# Stepwise mutation of a minibinder against 7,8-dihydroneopterin aldolase

The target is 7,8-dihydroneopterin aldolase from Gammaproteobacteria.

Target sequence: MDCVFIEGLEVEAIIGVLDWERTVEQRLLVDLDLGWDNRRPATSGALEDALDYAAVAGVARDCLREGRFHLLETAAEELASVLNERFGVTYRRIVLRKPGAVPGTKSVGVTIVRGGEA

Starting binder: GPEREGMTPAEAEAEATRRIPQLLVRKEIPIAAVREKNAGGDPEYVAHQVQRIRETAAFSIDVTKDRLLN

In silico complex, binder last:
């Protein structure tokens, strides 16, 4: 299935349940794979047929920055909803990572997939 | 954004550098709170939470530079 992707988007966000996590912004890493028929823009040459990945990144950053989420699961679900609403993408694979949240790990995180067989 | 709405990269670097002491001082409050709340608790847990808070400072500096370039 054709996708447009964003890899390694860094967002400064309030995330987590610990007391300090409610007041200290943390680095959150975002990967997105979004279903899109790339043959359309490849054939037409028209920019409006392509998924605007810069706008996607901006919307994703704003969603996570403004949401002040407690759980990564909630953040991922809300981001999936927003991307569907704003861009009409059906297939969405979202990975959110918290670097260093557990001793001895590079990161911990969640992956969700929505839309299935886009 | 347009160049007229933000700083040059060199100016943003200099301004972010001037703000480093403020960014670091802001981290001392939550660090103190973690130590106080966990007094008598697991010292390795506290050390790890303090490290996590301190590590946010480098990213806050990077974000500050990006905002100034805006």
């Amino acid at each position: 299935m054709d996708c447009v992707f964003i890899e390694g988007l860094e967002v400064e966000a309030i995330i987590g349940v610990l007391d300090w996590e409610r007041t200290v912004e943390q680095r959150l890493l975002v990967d997105l794979d979004l279903g899109w028929d790339n043959r359309r823009p490849a054939t037409s040459g028209a920019l409006e047929d392509a998924l605007d990945y810069a706008a996607v990144a901006g919307v994703a950053r704003d969603c996570l920055r403004e949401g002040r989420f407690h759980l990564l699961e909630t953040a991922a679900e809300e981001l999936a909803s927003v991307l569907n609403e704003r861009f009409g993408v059906t297939y969405r694979r979202i990975v959110l990572r918290k670097p260093g949240a557990v001793p001895g790990t590079k990161s911990v995180g969640v992956t969700i997939v929505r839309g299935g067989e886009a | 954004g347009p160049e007229r709405e933000g700083m040059t990269p060199a100016e943003a670097e200099a301004e972010a550098t001037r703000r480093i002491p403020q960014l670091l001082v802001r981290k001392e409050i939550p660090i103190a709170a973690v130590r106080e709340k966990n007094a008598g608790g697991d010292p390795e847990y506290v050390a790890h939470q303090v490290q996590r808070i301190r590590e946010t400072a480098a990213f806050s500096i990077d974000v500050t530079k990006d905002r100034l370039l805006n």

All structures are models, and every statement about binding is a prediction drawn from them, not a measurement.

## Step 1: F59W

As a result of F59W, predicted affinity rises, and the variant becomes the current lead. In the binder's second helix, Phe59 rests against target Glu10, Val11, Glu12 and Arg27. Tryptophan keeps all but the Val11 contact and adds a hydrogen bond to Glu10, which phenylalanine cannot make and which may explain the gain.

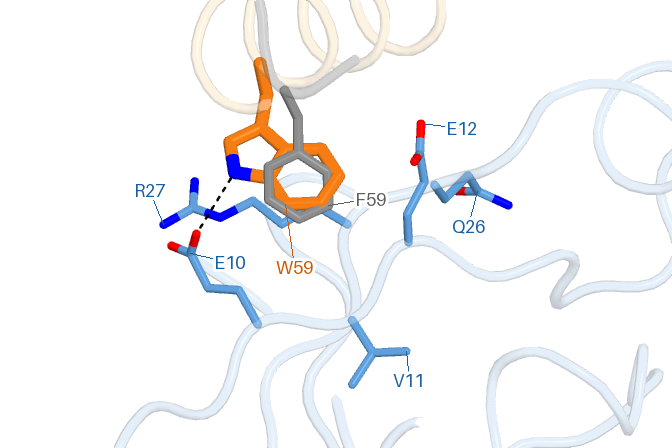
F59W beside target Glu10, Glu12 and Arg27, with the old side chain gray, the new one orange and target residues blue. Only one of the repeated predictions is pictured each time, with dashes for its possible hydrogen bonds; the discussion ignores those that don't recur across predictions.

## Step 2: H48W+R52K

The binder with H48W+R52K is predicted to fall far short of the current lead. Binder His48 lies against the target's Gly100–Pro103 loop, while Arg52 forms a salt bridge with target Glu21, hydrogen-bonds to Gln26 and touches Trp20 and Ala101. The variant cannot be placed reliably, so neither mutation can be singled out.

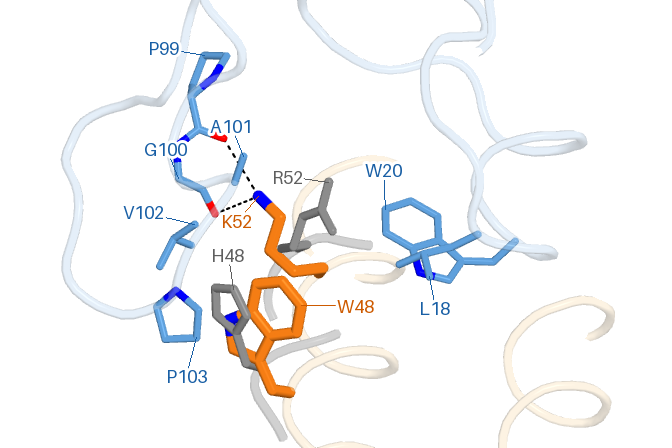
H48W+R52K with target Trp20 and Pro99–Pro103.

## Step 3: H48F+S60N

Between the current lead and H48F+S60N, the better predicted binder is the variant, and both mutations are kept. Phe48 gives up histidine's hydrogen bond to the target Gly100 backbone but covers Ala101 as well as Val102 and Pro103, a nonpolar patch suited to its ring. Asn60 bonds to the target Glu25 backbone, whereas serine bonded to Glu12. Either change could account for the gain.

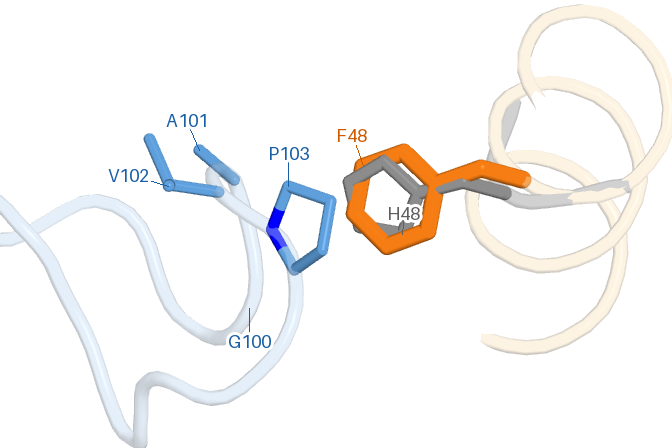
H48F with target Gly100–Pro103.

## Step 4: W59F

With W59F, much predicted affinity is lost, and tryptophan stays. Phenylalanine loses the hydrogen bond to target Glu10 and the packing against Glu10 and Gln26, while touching Val11. Binder Asn60 also switches from the target Glu25 backbone to Glu12, so the cost may extend beyond the ring itself.

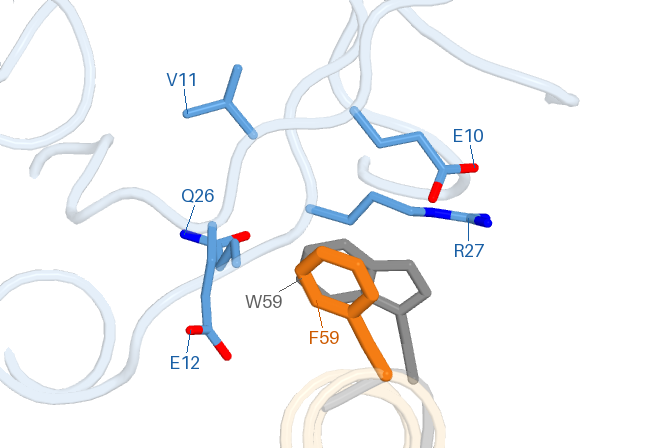
W59F with target Glu10–Glu12, Gln26 and Arg27.

## Step 5: R52Y+W59H

The R52Y+W59H binder is expected to underperform the current lead by a wide margin. Tyr52 keeps the hydrogen bond to target Gln26 but cannot form the Glu21 salt bridge. His59 bonds to target Glu10 and Glu12 yet packs less broadly than tryptophan. Lost charge pairing, reduced packing or both may be responsible.

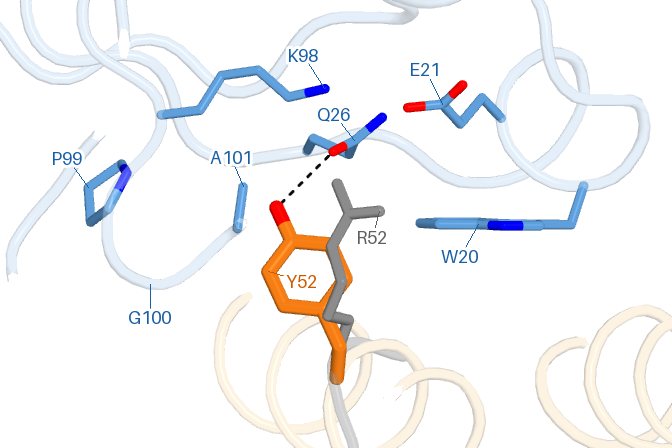
R52Y with target Trp20, Glu21, Gln26 and Ala101.

## Step 6: P30N

Of the current lead and P30N, the models favor the variant, which is carried forward. In the binder's first helix, Pro30 only touches target Val24. Asn30 instead packs against Trp20 and hydrogen-bonds to Thr23, and binder Arg26 now reaches target Thr23 and Val24. These contacts appear to outweigh the loss of the bond between binder Trp59 and target Glu10.

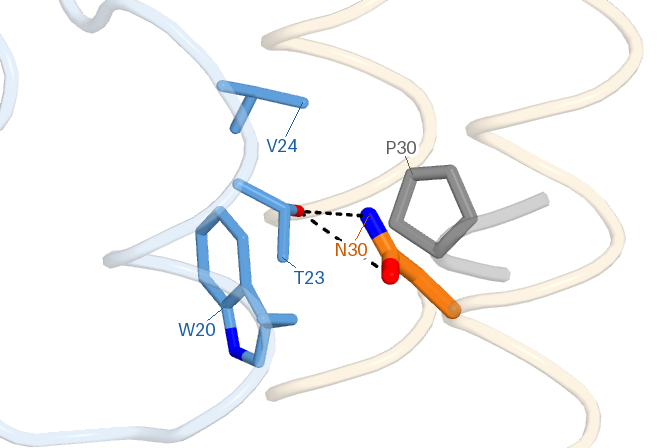
P30N with target Trp20, Thr23 and Val24.

## Step 7: R26L+K37P

Following R26L+K37P, computed affinity drops sharply, and the pair is discarded. Binder Arg26 loses its hold on target Thr23 and Val24, and Lys37 its salt bridge with Asp19; neither replacement makes a lasting contact. Binder Asn30 also disengages, suggesting that the first helix loosens from the target.

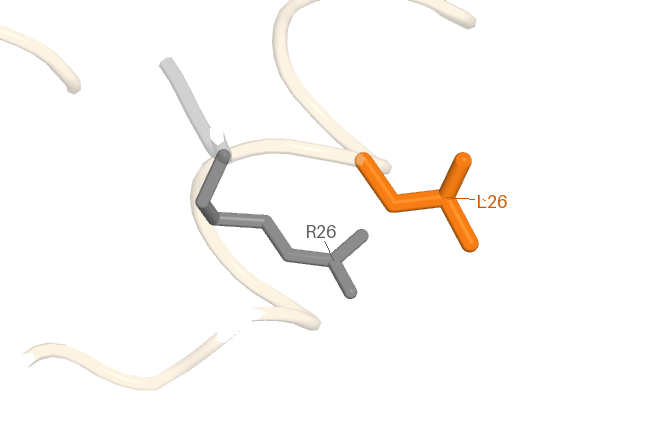
R26L, with the earlier binder overlaid on the new pose and no target residue near enough to draw.

## Step 8: F48Y+R52F

The binder carrying F48Y+R52F is predicted to bind less well than the current lead. Tyr48 retains its packing and adds hydrogen bonds to the backbone of target Ala101 and Val102. Phe52 still touches target Trp20 but forfeits the polar links to Glu21 and Gln26. That loss plausibly dominates, although the mutations are not separated.

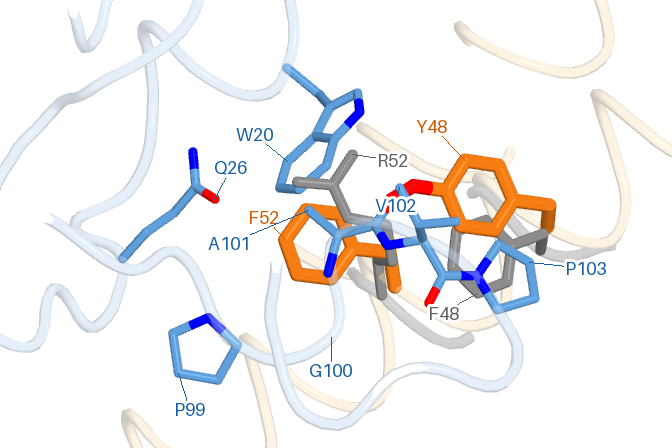
F48Y+R52F with target Trp20, Gln26 and Pro99–Pro103.

## Step 9: I53V

Neither the current lead nor I53V is clearly the better predicted binder, so isoleucine remains. Both side chains rest on target Trp20, and the smaller hydrophobic group seems sufficient.

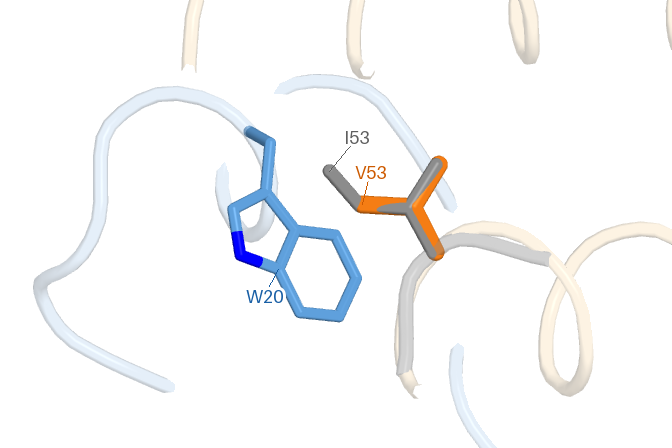
I53V with target Trp20.

## Step 10: R26V

R26V causes a large loss of predicted affinity and is not kept. Unlike arginine, binder Val26 holds no contact with target Thr23 or Val24. A short, branched side chain probably cannot span the gap.

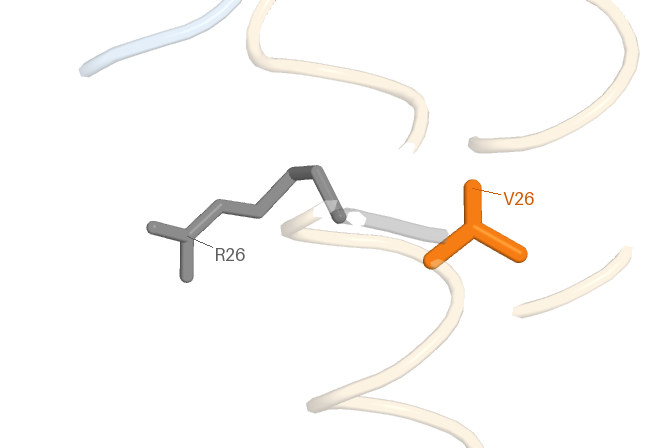
R26V, with the earlier binder overlaid on the new pose and no target residue near enough to draw.

## Step 11: R52D+I53T

The R52D+I53T binder is predicted to trail the current lead badly. No dependable bound structure emerges, so any explanation is tentative. Asp52 would put a negative charge where arginine pairs with target Glu21, and Thr53 would bring a hydroxyl to the nonpolar contact with Trp20.

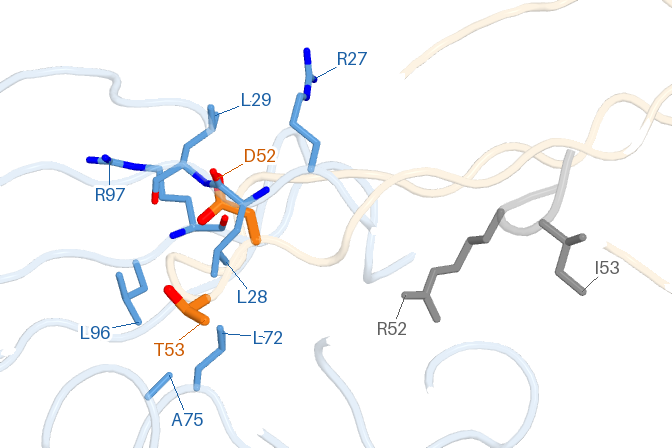
R52D+I53T overlaid on the earlier design's pose, with target residues including Arg27–Leu29, Leu96 and Arg97.

## Step 12: R52P

Comparing the current lead with R52P, the stronger predicted binder is the lead. Pro52 touches target Trp20 and Pro103 but loses the links to Glu21 and Gln26, and binder Gln49 loses its hydrogen bond to Trp20. This single mutation supports a role for arginine's polar contacts, though proline may also distort the helix.

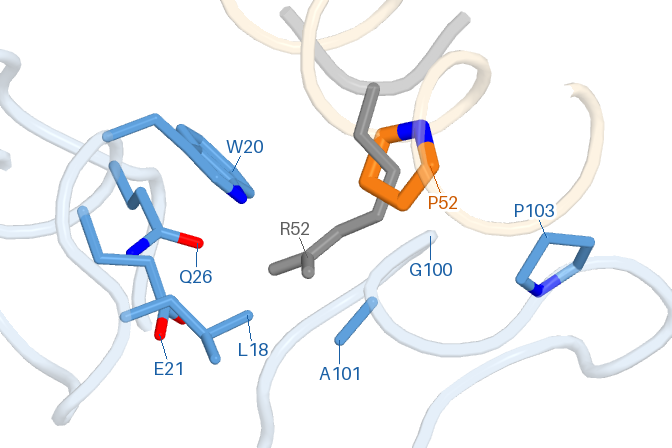
R52P with target Trp20, Glu21, Gln26 and Pro103.

## Step 13: N60A

After N60A, predicted affinity is essentially unchanged, and asparagine is retained. Alanine removes the hydrogen bond to the target Glu25 backbone and adds no contact. That bond appears dispensable here, hinting that Phe48 mattered more in step 3.

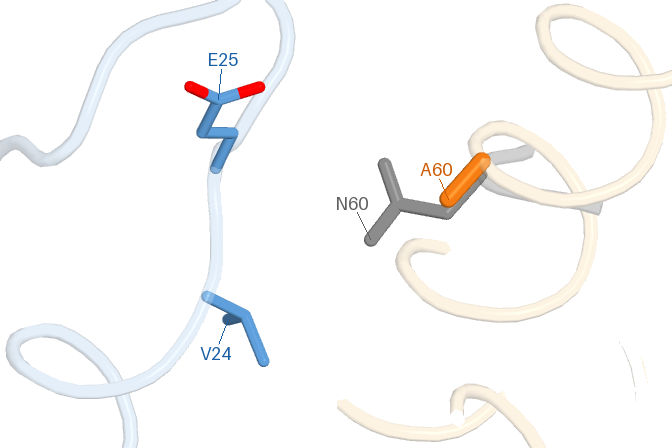
N60A with target Val24 and Glu25.

## Step 14: W59F

The binder with W59F roughly matches the current lead in predicted binding and does not replace it. Trp59 has by now lost its hydrogen bond to target Glu10, and phenylalanine reproduces its packing on Glu10, Glu12, Gln26 and Arg27. This may be why a mutation that was costly in step 4 is now neutral.

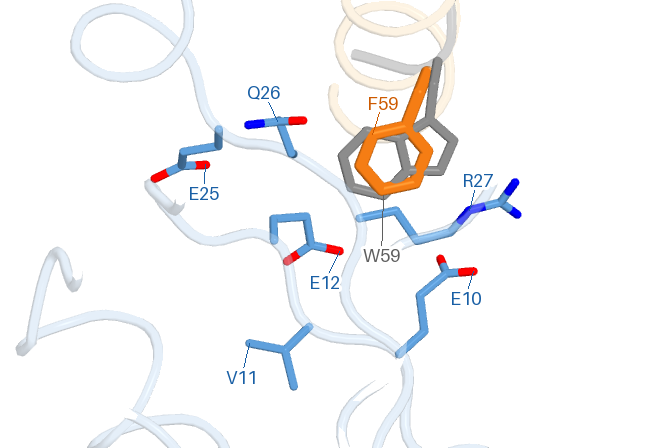
W59F with target Glu10–Glu12 and Glu25–Arg27.

## Step 15: I53E

Of the current lead and I53E, the lead is by far the better predicted binder. The variant yields no trustworthy complex. Since valine is tolerated here, the likely problem is a charged group replacing a hydrophobic contact with target Trp20.

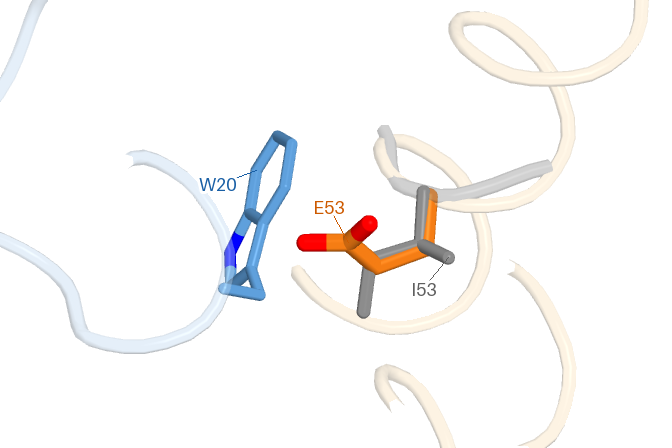
I53E overlaid on the earlier design's pose, with target Trp20.

## Step 16: P21A+W59R

Through P21A+W59R, predicted affinity is gained, and the variant becomes the current lead. The contacts do not explain this. Binder position 21 has no lasting target contact before or after, and Arg59 packs only against the like-charged target Arg27. Binder Arg67 also loses its salt bridge with target Glu12 and sits near Arg65. Alanine might suit the first helix better than proline, but neither mutation is tested alone.

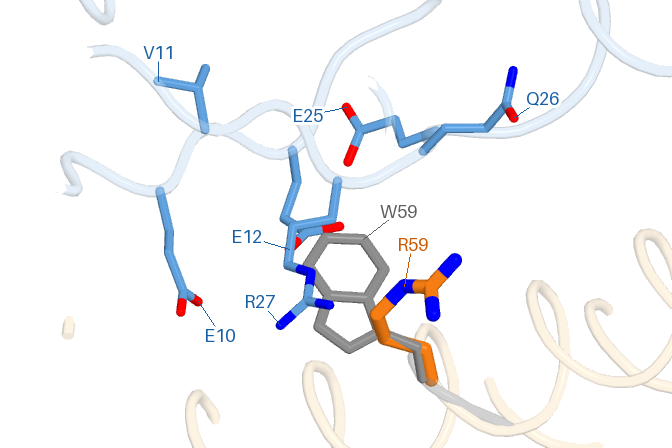
W59R with target Glu10–Glu12 and Glu25–Arg27.

## Step 17: R26Q+D66E

The R26Q+D66E binder is predicted to be about level with the current lead and is not adopted. Binder Gln26 keeps the contact with target Thr23 but not Val24, while position 66 stays out of contact. Reach may therefore matter more than positive charge at position 26.

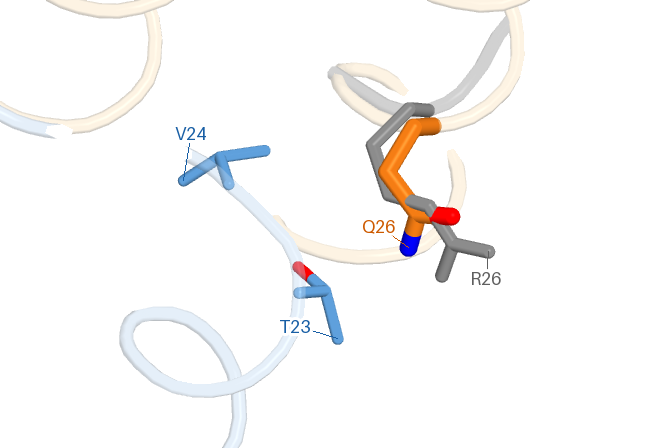
R26Q with target Thr23 and Val24.

## Final design

The best design overall comes from step 16 and carries P21A+P30N+H48F+F59R+S60N relative to the start. It is predicted to bind far better than the starting binder, with a confidently modelled interface.

Final binder: GPEREGMTPAEAEAEATRRIAQLLVRKEINIAAVREKNAGGDPEYVAFQVQRIRETAARNIDVTKDRLLN

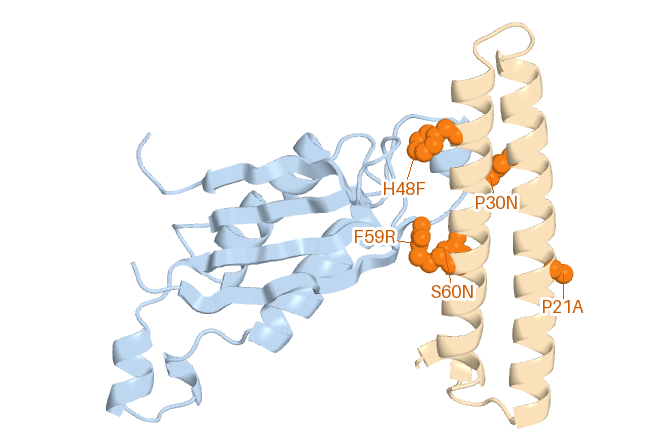
The final complex, with the target pale blue, the binder pale orange and side chains that differ from the start as orange spheres.

## What the predictions favor

The interface centers on target Trp20, which binder Asn30, Gln49, Arg52, Ile53 and Thr56 all contact. The predictions favor arginine at binder position 52, pairing with target Glu21 and hydrogen-bonding to Gln26; every variant that replaces it fares worse, although only proline is tried alone. Position 53 suits a hydrophobic side chain such as isoleucine or valine, and the final design uses phenylalanine at 48 to cover target Ala101–Pro103.

On the first helix, the models favor asparagine at 30, bonding to target Thr23, and a long side chain at 26, either arginine or glutamine. Binder Lys37 pairs with target Asp19, though its contribution is not isolated. Position 60 tolerates alanine, while the preference at 59 depends on the surrounding design, with tryptophan favored early and arginine present at the end.

The changes to avoid are glutamate at 53, a short branched residue at 26, and loss of the arginine at 52.